The target was a bacterial DUF2461 family protein, possibly a single domain of it.

Target sequence: DLKKLRQEIDYNFADFQKIIQHKNFRAVYGDLDLSAELSLSRAPKGYEEDNPAIKYIKLKSFIATHTIADSTLTDKSLVKQITQSFKALHPL

Starting minibinder sequence: SNLLYHLMMTIFDINLPDASPMTEKQIESIGERVSEELSRDYGRPIDVSSDYVVYEDGSLKMKIFIVFAEEEENN

The two are predicted to dock like this:
């Protein structure tokens, strides 16, 4: 529910930032995908362009991407890299 | 409380220059094994889908899509 998520980001931006600015998240993913095709060009109705969270409020989809290009060529090593990287975003 | 996690998709872009050490069956199983390991570790179902192409030069491009599965309501 995108409307609820925008409200959560706006009202609780400090909590949102704890997730996306955590050192492990940044090391693996950098940031959420802020590509233009995933974002509104202008602030949605009810939000201003100077809102400190505006770049995340403009997102149409919330995607974190990690590229694996230099892994070893075993299926086991890929599974391990994927699961370890996922846990960096979603700590147990 | 973690609305972001419920709405977020995590994507792994896998770009290997040579897939020949792996069989097609091994490549196809990666998503299933990720789902099994993560579901075990988190104690809840995690949905994983995958898509891949092995090119004539032997290179592999693969995407793995991971989301937390919706829990069924049991009253």
């Amino acid at each position: 529910d995108l409307k609820k998520l925008r409200q959560e980001i706006d009202y609780n931006f400090a909590d949102f930032q704890k997730i996306i600015q955590h050192k492990n998240f940044r090391a693996v993913y950098g940031d959420l995908d802020l590509s233009a095709e995933l974002s509104l060009s202008r602030a949605p109705k009810g939000y201003e362009e100077d809102n400190p969270a505006i770049k995340y409020i403009k997102l149409k989809s919330f995607i974190a991407t990690h590229t694996i290009a230099d892994s070893t060529l075993t299926d086991k090593s890929l599974v391990k890299q994927i699961t370890q990287s996922f846990k960096a975003l979603h700590p147990l | 409380s973690n609305l972001l996690y419920h709405l977020m998709m995590t994507i792994f872009d896998i770009n290997l220059p040579d897939a020949s050490p792996m069989t097609e069956k091994q490549i196809e199983s990666i998503g299933e094994r990720v789902s099994e390991e993560l579901s075990r570790d988190y104690g809840r179902p995690i949905d994983v889908s995958s898509d891949y192409v092995v090119y004539e030069d032997g290179s592999l491009k693969m995407k793995i899509f991971i989301v937390f599965a919706e829990e069924e309501e049991n009253n």

All structures and binding outcomes here were predicted by a model, and none was measured experimentally.

The first design combined p.Ile14Thr, p.Leu38Gln and p.Phe68Tyr. In the starting binder, the parent, Ile14 touched target Ile68 and Leu78, Leu38 touched target Thr83 and Phe86, and Phe68 touched target Phe86 and His90. The design was predicted to bind far worse, and the model could not place it confidently. Adding polar groups to these hydrophobic contacts was a plausible cause.

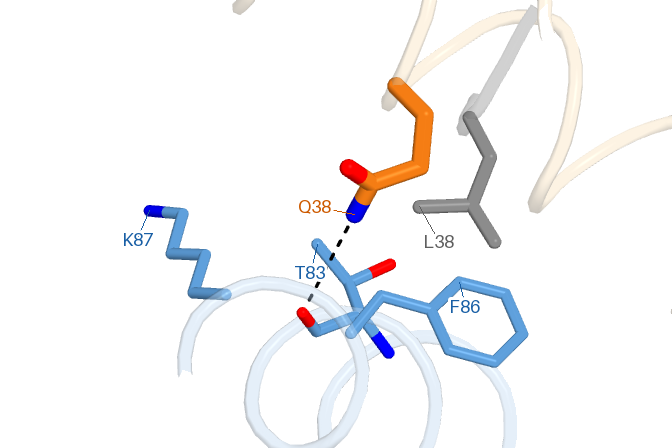
Binder p.Leu38Gln near target Thr83, Phe86 and Lys87, with the old side chain gray, the new one orange and target residues blue. Dashes in these pictures mark polar contacts in a single prediction; the text follows the consensus of the predictions, so the two can differ.

The substitution p.Phe12Asp replaced a ring on the binder's first strand that lay against target His66, Ile82, Ser85 and Phe86. It was expected to hurt greatly. The binder shifted, leaving Asp12 against target Thr65, with backbone hydrogen bonds to His66 and Ile68. The largely nonpolar site probably could not accommodate a charge.

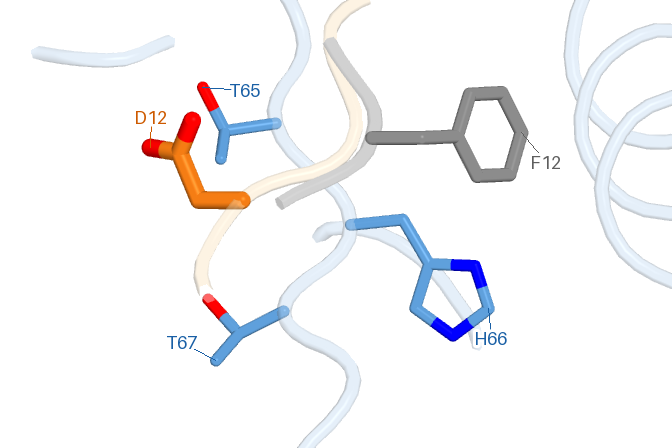
Binder p.Phe12Asp near target Thr65, His66 and Thr67, with the old binder laid onto the new pose.

Next, p.Thr10Trp, p.Phe12His and p.Asn15Trp altered the same strand, where Thr10 touched target Tyr29 and Phe86, Phe12 occupied its nonpolar site, and Asn15 hydrogen-bonded to the backbone of target Ile68. This was a far poorer predicted binder. Trp10 additionally reached target Phe25, Ala64 and Leu89, His12 lost target Ser85 and Phe86, and the backbone bond survived. Crowding or a buried polar ring may have been responsible.

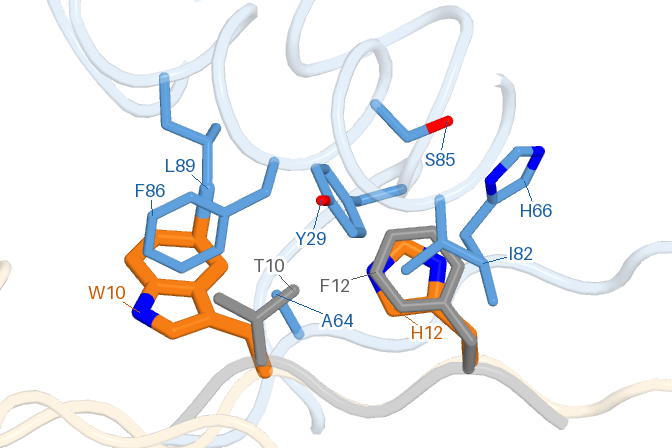
Binder p.Phe12His and p.Thr10Trp among target Tyr29, His66, Ile82 and Phe86.

With p.Tyr42Gln, the binder's second helix gave up a ring that touched target Phe86, Lys87, His90 and Leu92 and hydrogen-bonded to the His90 backbone. Predicted binding was about the same, and the parent stayed. Gln42 made no lasting contact, suggesting that this end of the helix was tolerant.

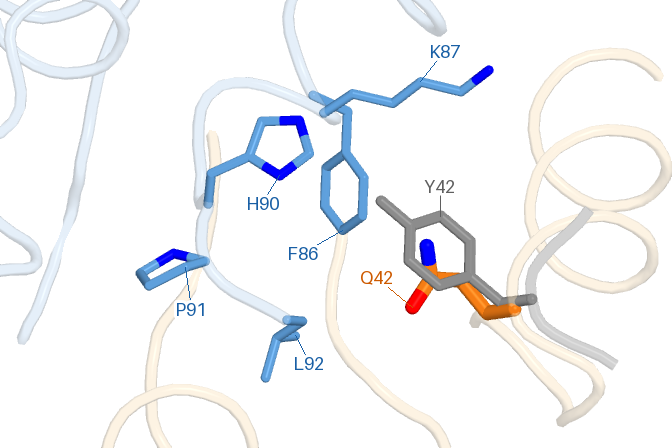
Binder p.Tyr42Gln near target Phe86, Lys87, His90 and Leu92.

Another design carried p.Asp13Glu, p.Asn15Glu and p.Leu38Ile. Asp13 paired with the backbone of target His66 and Ile68 and touched Thr67; Asn15 also paired with Ile68, while Leu38 met target Thr83 and Phe86. By the model, it was far less likely to bind. Those contacts persisted, but binder Met22 lost target Thr74 and Asp75, and binder Gln26 also lost Asp75. The contacts did not reveal which substitution was responsible.

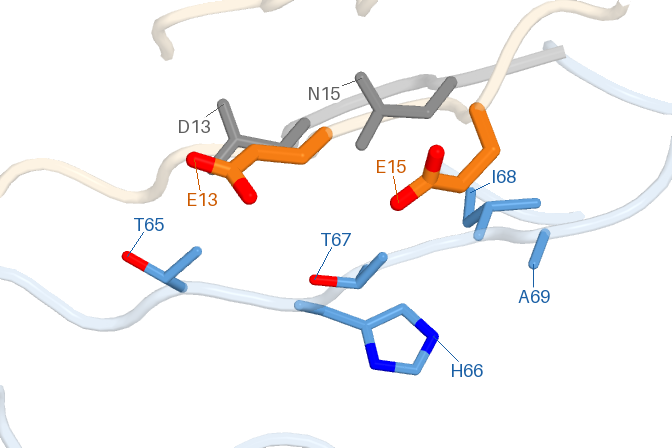
Binder p.Asp13Glu and p.Asn15Glu along target Thr65 to Ala69.

The substitution p.Phe12Val revisited the ring lying against target His66, Ile82, Ser85 and Phe86. The design was predicted to bind better and became the parent. Val12 touched target Ile68 and Ile82, and elsewhere binder Ile14, Pro21 and Ile46 gained target Ile82, Thr72 and Phe86, respectively. Small, nonpolar and well suited to strands, valine may have let the surfaces settle closer together.

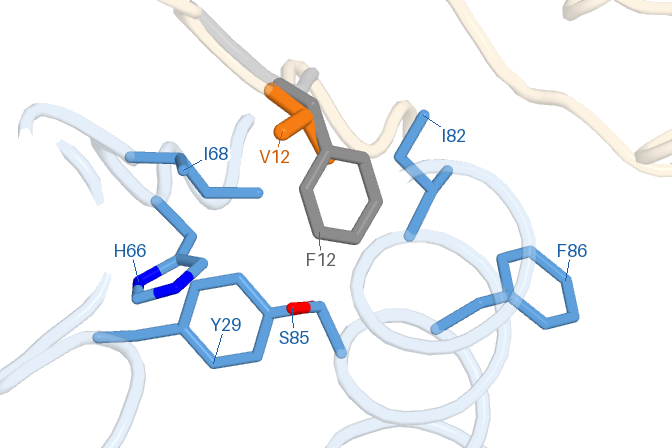
Binder p.Phe12Val among target His66, Ile68, Ile82 and Phe86.

On this parent came p.Leu7Phe, p.Gln26Leu and p.Phe68Tyr. Leu7 only grazed target Leu5 and Phe62, Gln26 touched target Asp75, and Phe68 touched target Phe86 and His90. Together they were expected to hurt severely. Phe7 met target Leu5, Leu26 moved to target Leu73, and Tyr68 hydrogen-bonded to target His90 but left Phe86. Binder Pro21 and Met22 also lost contacts, so disturbed packing may have outweighed the new bond.

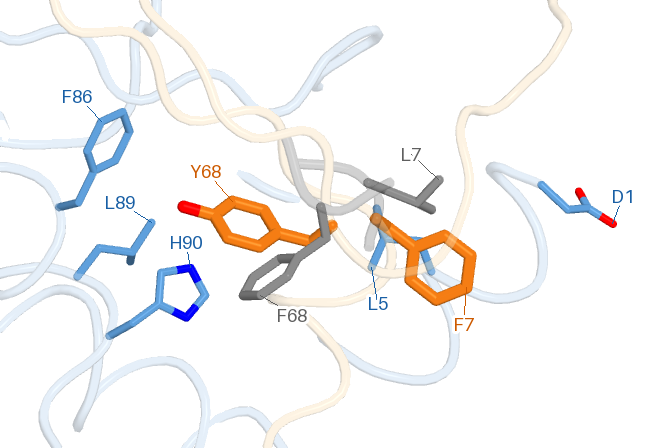
Binder p.Leu7Phe and p.Phe68Tyr with target Leu5, Phe86 and His90.

The substitutions p.Val34Thr, p.Asp41Glu and p.Ile66Tyr all faced one target helix. Val34 touched its Val79, Ile82 and Thr83, Asp41 formed a salt bridge with its Lys87, and Ile66 touched its Phe86. The result was a much poorer predicted binder. Glu41 kept the bridge, Thr34 retained only Ile82, and Tyr66 hydrogen-bonded to the backbone of Ile82 and Phe86. Added polarity and bulk probably suited this hydrophobic face badly.

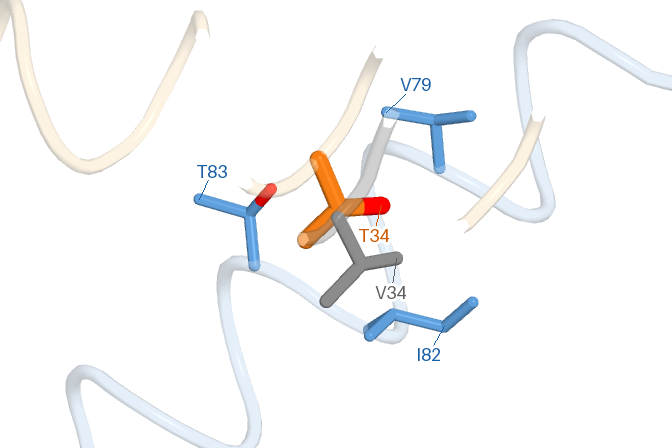
Binder p.Val34Thr beside target Val79, Ile82 and Thr83.

In the design with p.Ser1Lys, p.Pro21Leu and p.Leu38Tyr, the old residues were Ser1, without a stable partner, Pro21, against target Thr72, and Leu38, against target Thr83 and Phe86. It was predicted to bind much worse. Tyr38 kept those neighbors, but neither Lys1 nor Leu21 held any, and binder Asn15 lost its backbone bond. A looser loop or the larger ring may have displaced the strand.

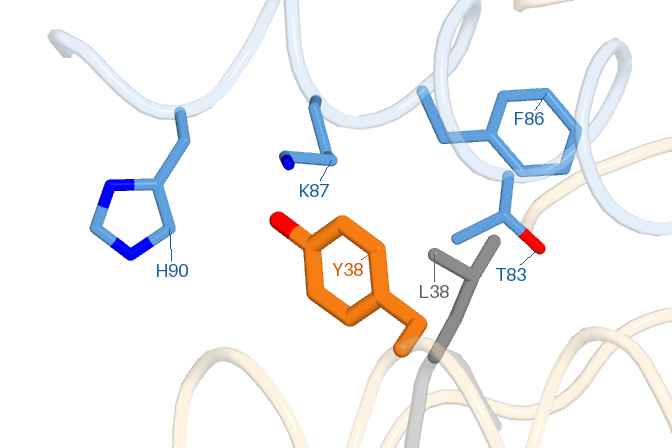
Binder p.Leu38Tyr near target Thr83, Phe86, Lys87 and His90.

Alone, p.Thr10Val exchanged a hydroxyl for a methyl group on a residue that now touched only target Tyr29. It was expected to make little difference, and the parent was retained. Val10 added target Phe86, a chemically compatible contact that apparently contributed little.

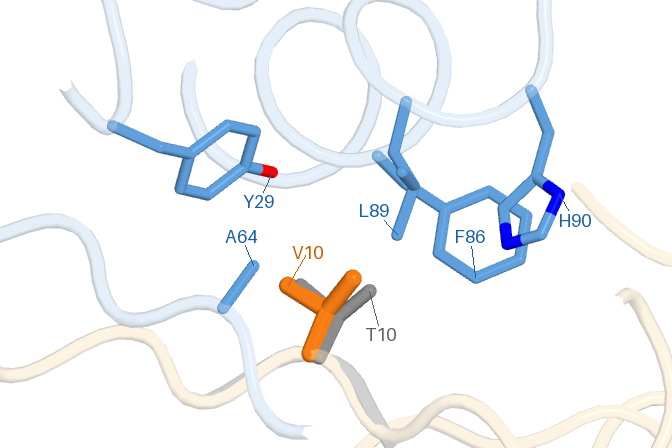
Binder p.Thr10Val near target Tyr29, Phe86 and Leu89.

The same p.Thr10Val was then joined by p.Leu4Trp and p.Asn15Asp. In the parent, Thr10 touched target Tyr29, Leu4 of the first helix had no persistent partner, and Asn15 paired with the backbone of target Ile68. This design was more likely to bind, by the model, and became the parent. Trp4 reached target Phe16 and Ile19, Val10 added target Phe86, and binder Asp15 kept the pairing. The large ring plausibly covered unused hydrophobic surface, although its effect was not isolated.

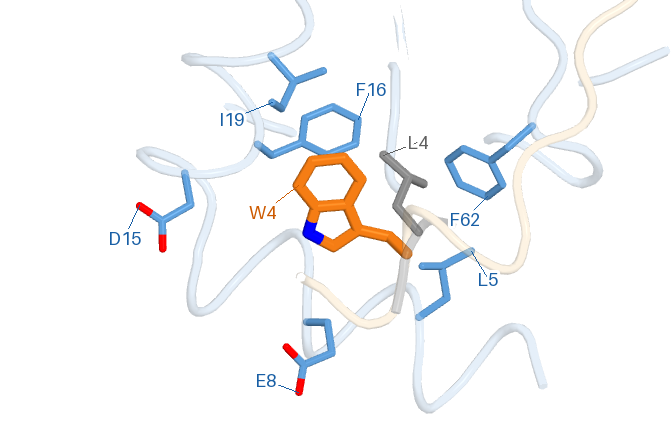
Binder p.Leu4Trp near target Leu5, Phe16 and Ile19.

Next came p.Trp4Phe, p.Met9Leu and p.Ser49Thr. Trp4 rested on target Phe16 and Ile19, Met9 paired with the backbone of target Phe62 and Ala64, and Ser49 made no regular contact. The design was a comparable predicted binder and was not kept. Phe4 added target Leu5, Glu8 and Ile9, and Leu9 added target Ile63, so more contact did not necessarily improve the prediction.

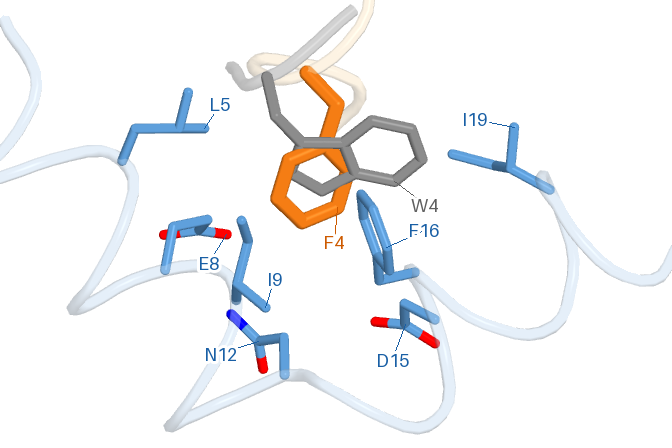
Binder p.Trp4Phe among target Leu5, Glu8, Ile9, Phe16 and Ile19.

The substitution p.Gln26Phe replaced a polar second-helix residue lying against target Asp75. It was expected to hurt. Phe26 still touched Asp75, but binder Met22 and Ile30 no longer did. Like leucine earlier, a nonpolar group was probably a poor neighbor for this carboxylate.

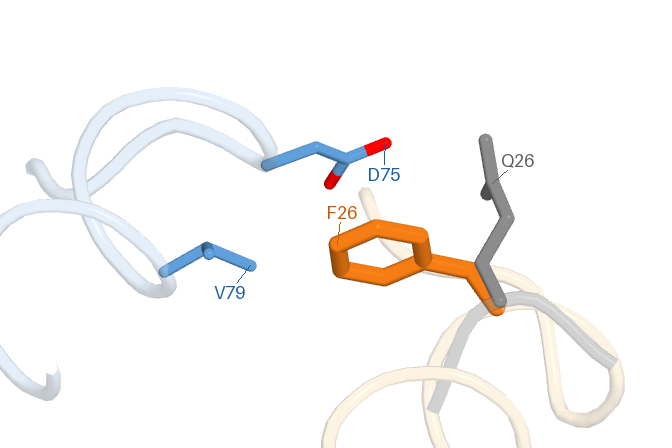
Binder p.Gln26Phe near target Asp75 and Val79.

With p.Met22Ser, the binder lost a long loop side chain that reached target Thr74, Asp75 and Leu78. The design was less likely to bind, by the model. Ser22 had no steady partner, and binder Gln26 lost target Asp75. Serine was presumably too short to anchor the loop.

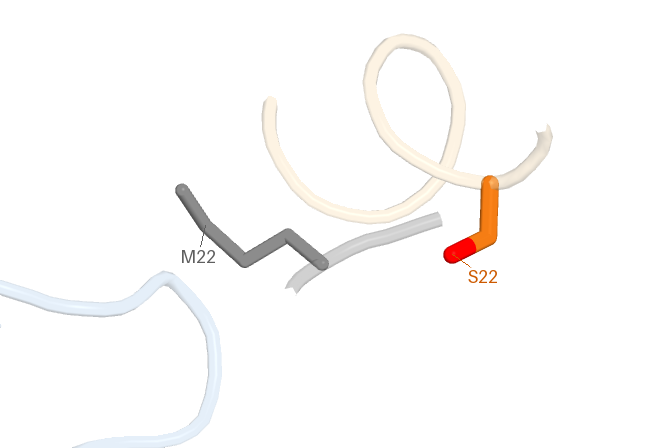
Binder p.Met22Ser, with the old binder laid onto the new pose.

The substitution p.Arg33Trp removed a residue that formed a salt bridge with target Asp75 and touched Val79. The design was predicted to bind about equally well and was not adopted. Trp33 lay against both, and binder Gln26 gained a hydrogen bond to Asp75, perhaps offsetting the lost bridge.

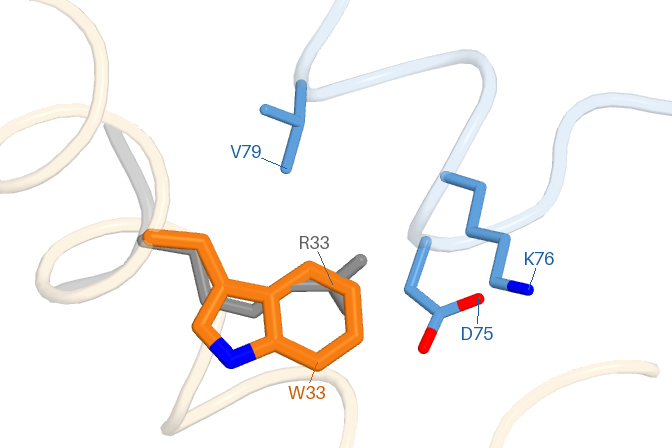
Binder p.Arg33Trp near target Asp75, Lys76 and Val79.

The reversion p.Asp15Asn neutralized the binder residue paired with the backbone of target Ile68. Predicted binding hardly changed, and the parent kept aspartate. Asn15 preserved the main-chain bond, suggesting that the charge had mattered little in the earlier gain.

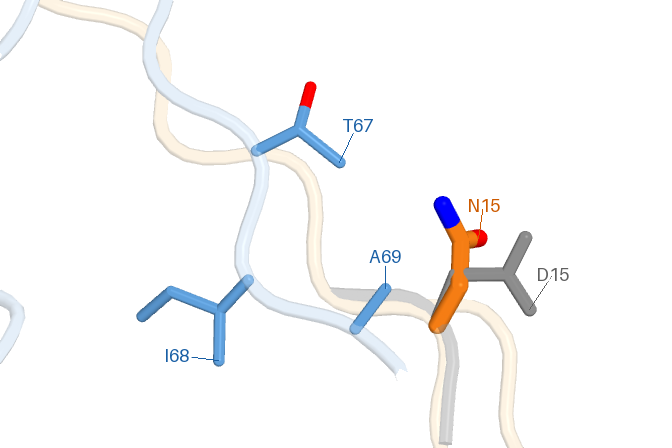
Binder p.Asp15Asn beside target Thr67, Ile68 and Ala69.

A further design combined p.Trp4Phe, p.Leu7Asn and p.Asp51Glu. Trp4 touched target Phe16 and Ile19, Leu7 touched target Leu5, and Asp51 had no consistent partner. It was a better predicted binder and replaced the parent. Phe4 added target Leu5, Glu8, Ile9 and Asp15, Asn7 kept target Leu5, and Glu51 stayed clear. The smaller ring may have seated better, but it had brought no gain with different companions, so no single substitution could be credited.

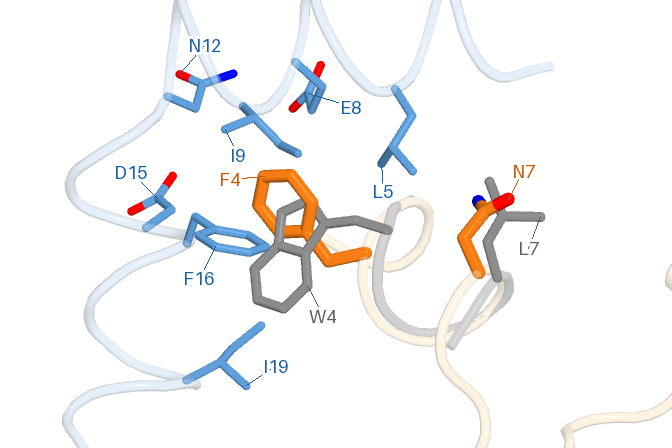
Binder p.Trp4Phe and p.Leu7Asn near target Leu5, Glu8, Ile9, Phe16 and Ile19.

That design was the best overall, predicted to bind far better than the start through a confidently modelled interface. It carried p.Leu4Phe, p.Leu7Asn, p.Thr10Val, p.Phe12Val, p.Asn15Asp and p.Asp51Glu.

Final sequence: SNLFYHNMMVIVDIDLPDASPMTEKQIESIGERVSEELSRDYGRPIDVSSEYVVYEDGSLKMKIFIVFAEEEENN

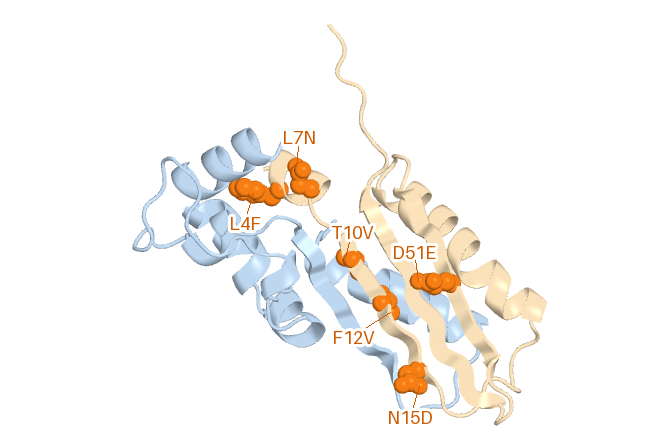
The final complex, with the target pale blue, the binder pale orange and side chains differing from the start as orange spheres.

For this target, the predictions favored a binder strand, residues 9 to 15, paired with the backbone of target Phe62 to Asp70. They favored a small hydrophobic residue at binder position 12, facing target Ile68 and Ile82, and, less certainly, an aromatic at position 4 against target Phe16 and Ile19. Near target Asp75, they preferred the binder's long Met22 and polar Gln26. Binder Ile14, Val34, Leu38, Ile66 and Phe68 supplied nonpolar cover from target Leu78 to His90, and every combination that altered them fared badly, whereas binder Arg33 and Tyr42 each tolerated a replacement. The changes to avoid were a charge at binder position 12, a short side chain at 22, a hydrophobic one at 26 and, probably, added polar groups against the target's hydrophobic helix face.